User: The target is a STAS domain protein from Amycolatopsis.

Target sequence: MTTIVFDTLTCTWTTPEEQTALLRLDGDLDHSCSAEFAELIATRLAATPGLRTLRLDCGALGRCDTSGLSALLMTRRHTEAAGVVLRLDNRGAALERLLGVTGTRYYLTGEAAADRERRDT

Starting antibody Fv, with heavy (HC) and light (LC) chains each numbered sequentially: VH: QVQLVQSGAEVKKPGSSVKVSCKASGYDFDLDSIHWVRQAPGQGLEWMGVIAIGDGLTDYNQRFKGRVTITADESTSTAYMELSSLRSEDTAVYYCARADFELLYLEYWGQGTLVTVSS VL: DIVMTQTPLSLSVTPGQPASISCRSSRSVLDEYGFQILHWYLQKPGQSPQLLIYKVSNRAIGVPDRFSGSGSGTDFTLKISRVEAEDVGVYYCSQRYLLKSTFGQGTKLEIK

Expert: All structures and changes in binding described here are computed, not measured.

User: What happens with HC L31F and HC L104F?

Expert: The pair is predicted to be severely damaging. HC L31 has no steady contact, but HC L104, in CDR-H3, packs against target V101, T102 and G103. A rigid ring may fit this stretch poorly, though the mutant has no reliable pose to show it.

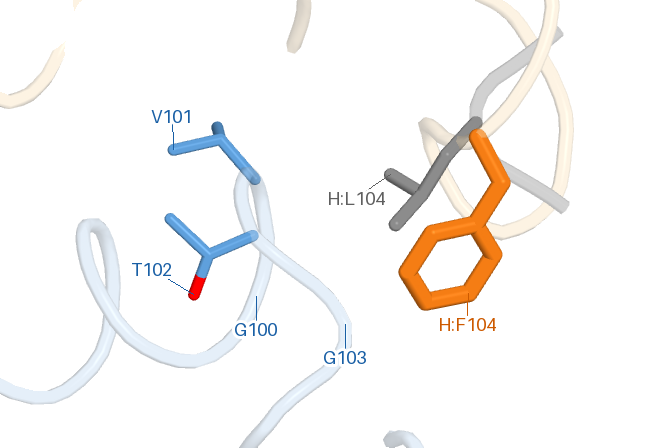
HC L104F overlaid on the parent pose near target G100 to G103, with the old side chain gray, the new one orange and target residues blue. Each close-up shows one of several predicted models, with close polar atoms joined by dashes; the text follows the consensus of the predictions, so the two can differ.

User: And HC D59T with LC Y33A?

Expert: Predicted affinity is far lower, and the placement becomes uncertain. HC D59 only grazes target T66, whereas LC Y33, in CDR-L1, rests on target L73 and Y107. Alanine probably leaves that hydrophobic patch uncovered.

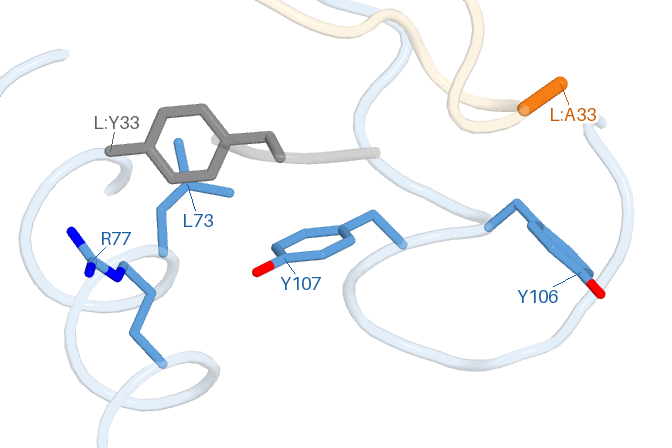
LC Y33A overlaid on the parent pose beside target L73 and Y107.

User: What about HC F101Q and LC R96G?

Expert: These are predicted to be very damaging, leaving no dependable pose. In the parent sequence, HC F101 packs against target G100 and R116, and LC R96, in CDR-L3, hydrogen-bonds to the backbone of target V101. Glycine has no side chain to donate that bond, a plausible cost.

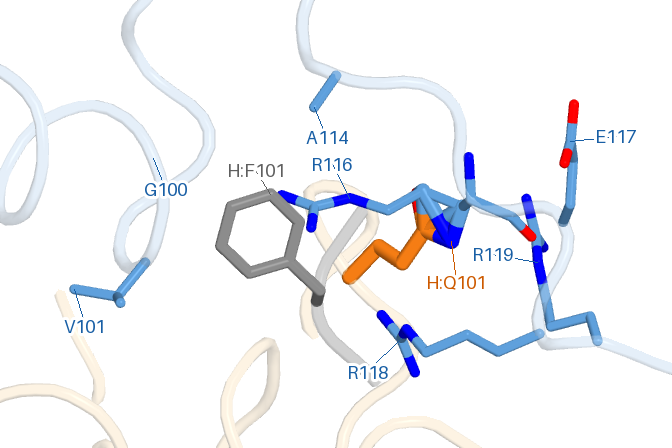
HC F101Q with target G100, V101 and R116.

User: Suppose we combine HC R98S, HC L104N and LC L99M?

Expert: Predicted affinity is much lower, with no trustworthy structure. HC R98 makes no lasting contact, but both leucines lie against target T102, and LC L99 also meets target T66. Polar asparagine and flexible methionine may replace their compact packing poorly.

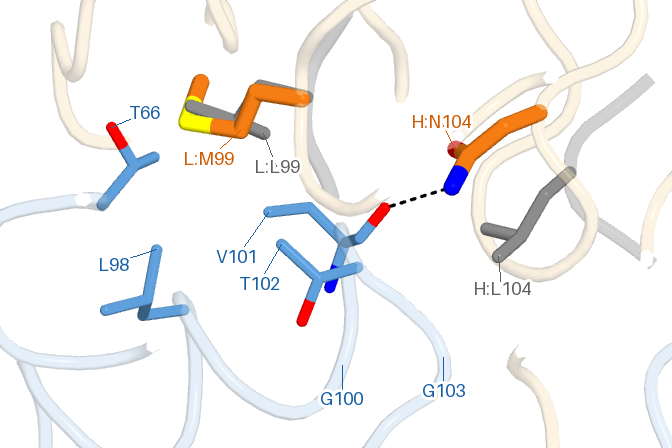
LC L99M and HC L104N around target T66, V101 and T102.

User: How does HC G54L with LC L99T fare?

Expert: This mutant is predicted to be highly damaging, and its pose is unresolved. HC G54, in CDR-H2, skims target R97 and may have little room for a side chain. At LC 99, threonine offers less hydrophobic reach toward target T66 and T102. Either could be responsible.

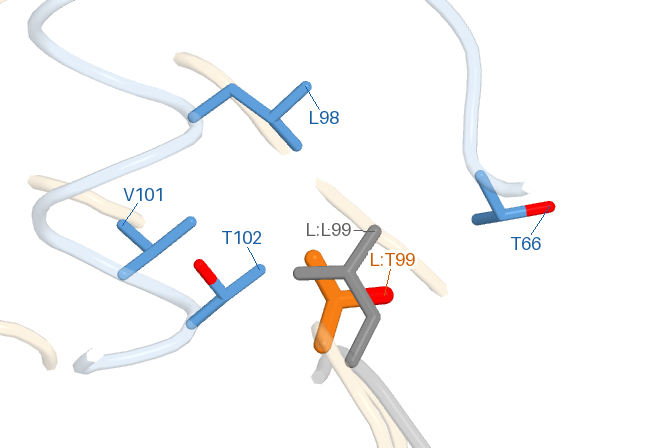
LC L99T near target T66 and T102.

User: What of HC L57I, LC Y33F and LC F35W?

Expert: Predicted affinity is lower. HC I57 packs on target R97 and L98, firmer contact than the leucine makes. However, LC 33 loses target L73 and Y107, and LC 35 loses target T104 and Y107. Keeping both residues aromatic does not preserve their fit.

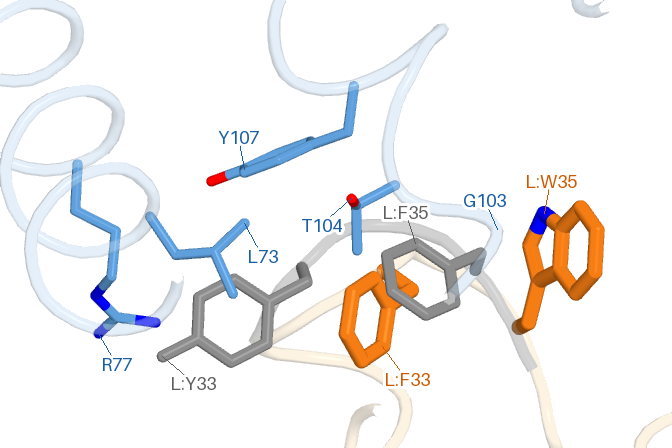
LC F35W and LC Y33F with target L73, T104 and Y107.

User: What do HC A99Q, HC E102R and LC D31P do?

Expert: Together they are predicted to be advantageous. HC E102 packs on target A113 but sits near the like-charged target D115. Arginine removes that repulsion, which may help, and only brushes target R116. HC Q99 and LC P31 make faint new contacts with target V101 and Y107, respectively.

CDR-L1 also rearranges: LC E32 gains target L73, LC Y33 gains target G103 and a hydrogen bond to the target T102 backbone, and LC F35 loses target Y107. All three changes enter the parent sequence.

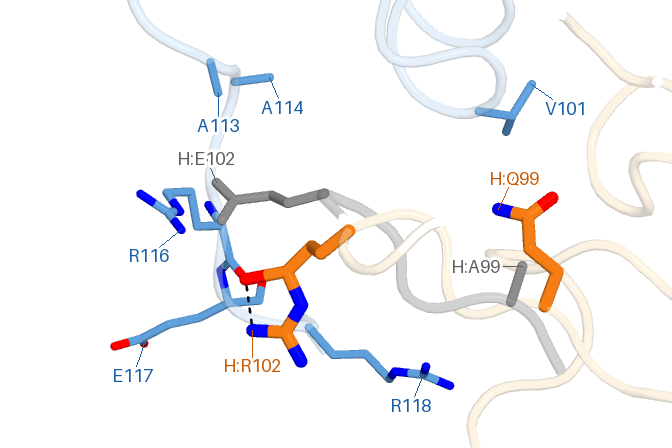
HC E102R and HC A99Q near target V101, A113 and R116.

User: From there, what about HC A52I and HC D100N?

Expert: Predicted affinity is higher, so both carry forward. HC A52, in CDR-H2, hardly reaches target V101, while isoleucine packs against target R97, L98 and V101, plausibly filling a hydrophobic gap. HC 100 has no stable contact either way, though an indirect effect is possible.

The pose shifts, bringing LC Y33 onto target Y107 and LC F35 onto target L73 and T104, while the recent gains of LC E32 and Y33 disappear.

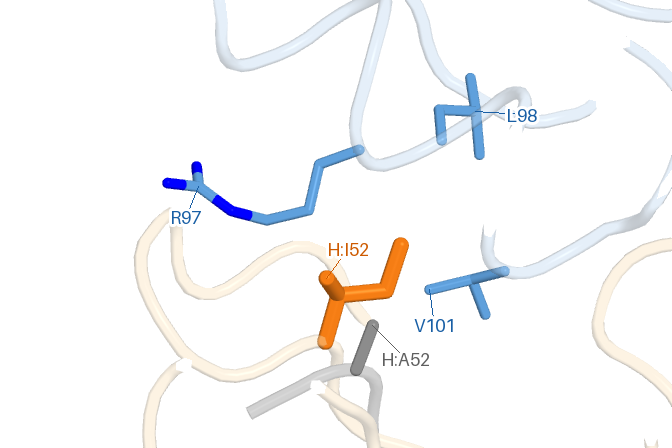
HC A52I with target R97, L98 and V101.

User: And HC D28T, HC D32S and HC E107D?

Expert: The set is predicted to be damaging. HC 28 loses a slight touch with target R119, HC S32 gains one with target R116, and HC 107 stays out of contact. LC L98 even gains target L69. The contacts explain little, but removing two CDR-H1 acids may weaken attraction to the target's arginine-rich tail.

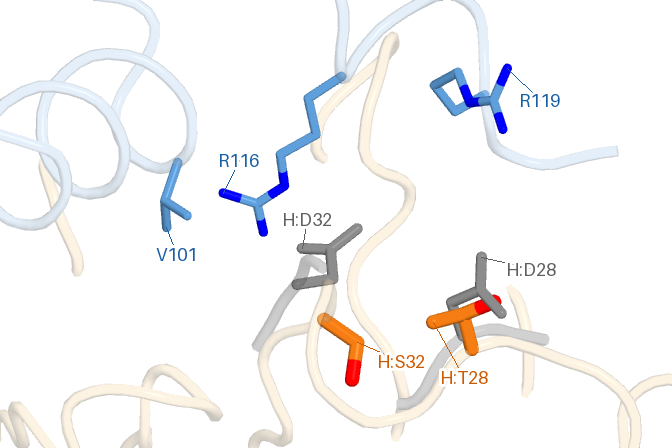
HC D28T and HC D32S near target R116 and R119.

User: What if HC D32N comes with LC L99H?

Expert: Predicted affinity is drastically lower, and no convincing pose emerges. HC D32 has no steady contact in this parent, but LC L99 nestles against target T66, L98 and T102. A polar ring probably suits that site poorly, and the lost HC charge may contribute.

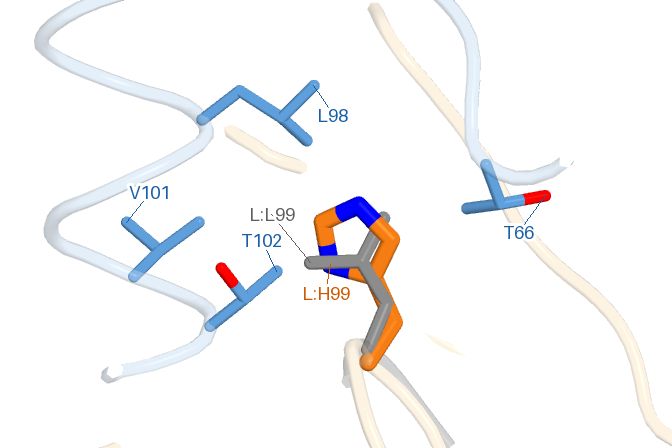
LC L99H among target T66, L98 and T102.

User: How about HC Y27Q with HC L104F?

Expert: They are predicted to be damaging. HC 27 loses its light contact with target D120 and T121. HC F104 packs on target V101 and G103, where leucine now only skims. HC R102 gains a salt bridge to target E117, and LC R96 a hydrogen bond to the target T102 backbone. These gains leave the decline unexplained, although both mutants containing HC L104F fall behind.

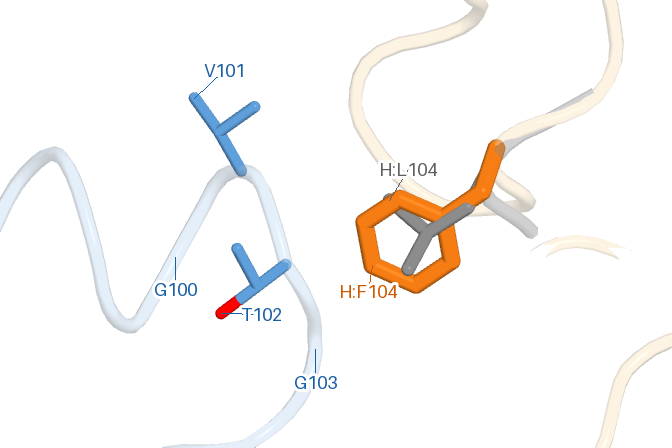
HC L104F beside target G100 to G103.

User: What follows from HC N100F, LC R96P and LC L99F?

Expert: Predicted affinity is far lower, with no credible placement. HC N100 has no persistent contact, so suspicion falls on CDR-L3. Proline cannot make the LC R96 bond to the target V101 backbone, and phenylalanine may crowd target T66, L98 and T102.

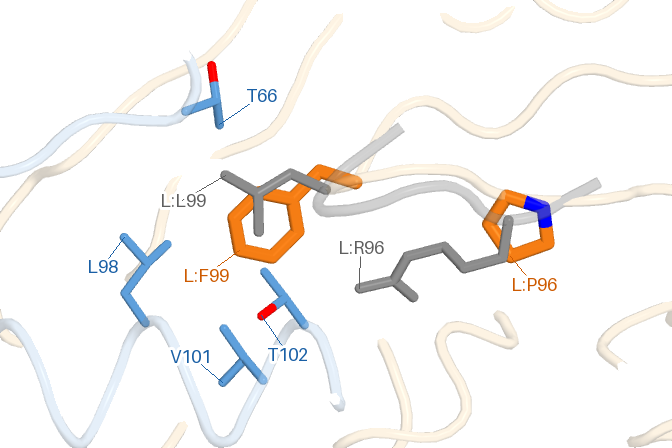
LC L99F and LC R96P near target T66, L98, V101 and T102.

User: And HC R98K, HC Y108N and LC G34N?

Expert: This combination is predicted to be damaging. HC 98 remains out of contact, HC 108 loses a glancing touch with target D120, and LC N34 grazes target T102 as well as the G103 that glycine touches. Such small differences give no clear reason, though loop shape may be involved.

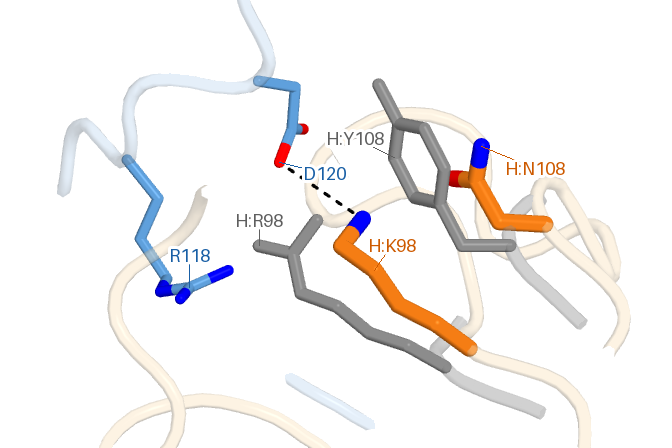
HC R98K and HC Y108N with target R118 and D120.

User: What about HC G26L and LC F35P?

Expert: Predicted affinity is higher, and both join the parent sequence. HC 26 gives up a backbone hydrogen bond with target T121, and LC 35 gives up packing on target L73, T104 and Y107. Yet the pose shifts, so that LC E32 meets target Y107 and LC Y33 gains target L73 and G103. Proline may shape CDR-L1 so that these neighbors take over.

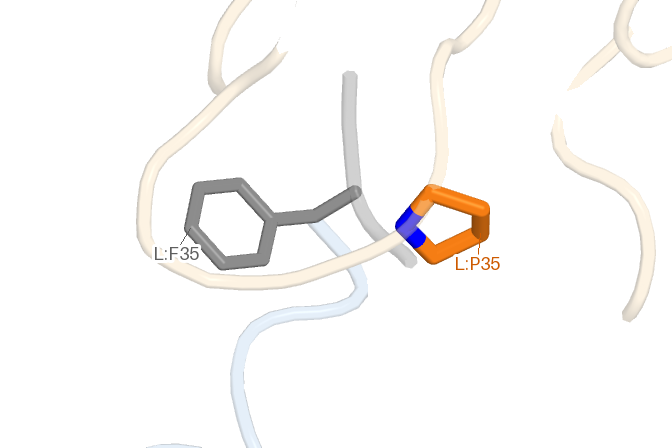
LC F35P, with the previous binder overlaid on the new pose and no target residue near enough to draw.

User: What do HC G54W and LC E32W give?

Expert: The two are predicted to be damaging. HC W54 packs on target A93 and A94, where glycine only brushes target R97. LC W32 adds target L73 and T104 to the glutamate's Y107 contact. But HC D55 loses target A94 and its salt bridge to target R97, and LC Y33 loses target L73 while gaining a bond to the target T102 backbone. The bulky rings seem to displace useful neighbors.

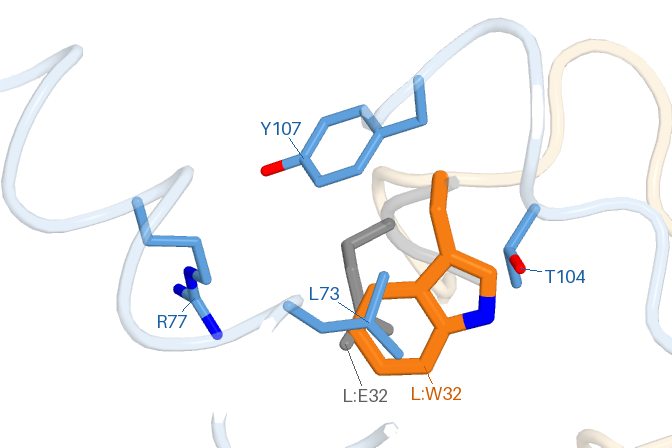
LC E32W with target L73, T104 and Y107.

User: And HC F101N, LC Y33L and LC R96K?

Expert: These are predicted to be tolerated, with no clear gain, so the parent sequence stays. LC K96 keeps the hydrogen bond to the target V101 backbone, unlike glycine or proline. HC N101 only grazes target G100 and R116, LC L33 retains just target T104, and LC L98 loses target T102. This suggests the backbone bond matters more than either aromatic ring here.

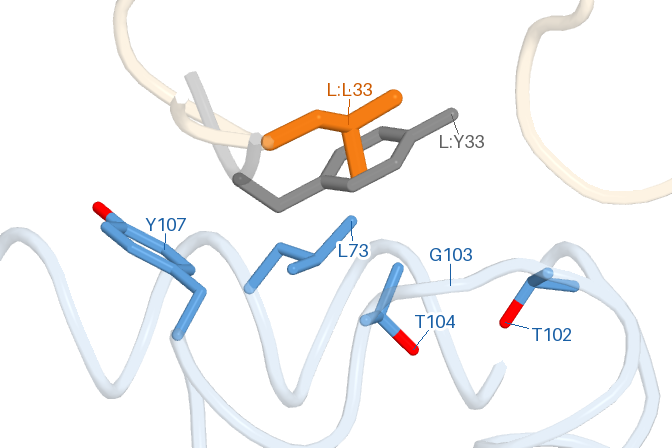
LC Y33L near target L73, T104 and Y107.

User: Which design is best overall?

Expert: It carries HC G26L, A52I, A99Q, D100N and E102R with LC D31P and F35P. Its predicted affinity is far higher than at the start, and its modelled interface is confident.

Final sequence: VH: QVQLVQSGAEVKKPGSSVKVSCKASLYDFDLDSIHWVRQAPGQGLEWMGVIIIGDGLTDYNQRFKGRVTITADESTSTAYMELSSLRSEDTAVYYCARQNFRLLYLEYWGQGTLVTVSS VL: DIVMTQTPLSLSVTPGQPASISCRSSRSVLPEYGPQILHWYLQKPGQSPQLLIYKVSNRAIGVPDRFSGSGSGTDFTLKISRVEAEDVGVYYCSQRYLLKSTFGQGTKLEIK

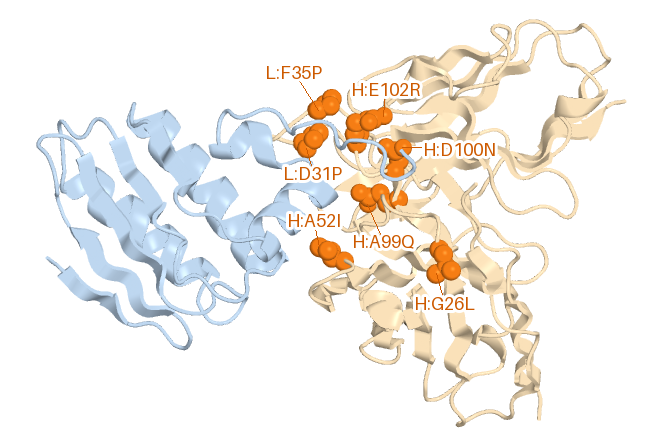
The final complex, with the target pale blue, the binder pale orange and changed side chains as orange spheres.

User: What does this target want from a binder?

Expert: The predictions favor hydrophobic packing around target L98, V101 and T102, supplied by HC I52, HC L57 and LC L99, with LC L98 extending to target L69 and L73. They also favor hydrogen-bond donors for the target V101 backbone: HC Q99, and arginine or lysine at LC 96.

Acids at HC D55 and D32 pair with target R97 and R116. LC Y33 covers target L73 and Y107, and HC F101 rests on target R116, though smaller residues are tolerated at both in one combination.

The predictions disfavor replacing LC L99 or HC L104, removing the donor at LC 96, adding bulk at HC 54 and perhaps keeping an acid at HC 102, near target D115. Every mutant combines changes, so each single-position preference remains an inference.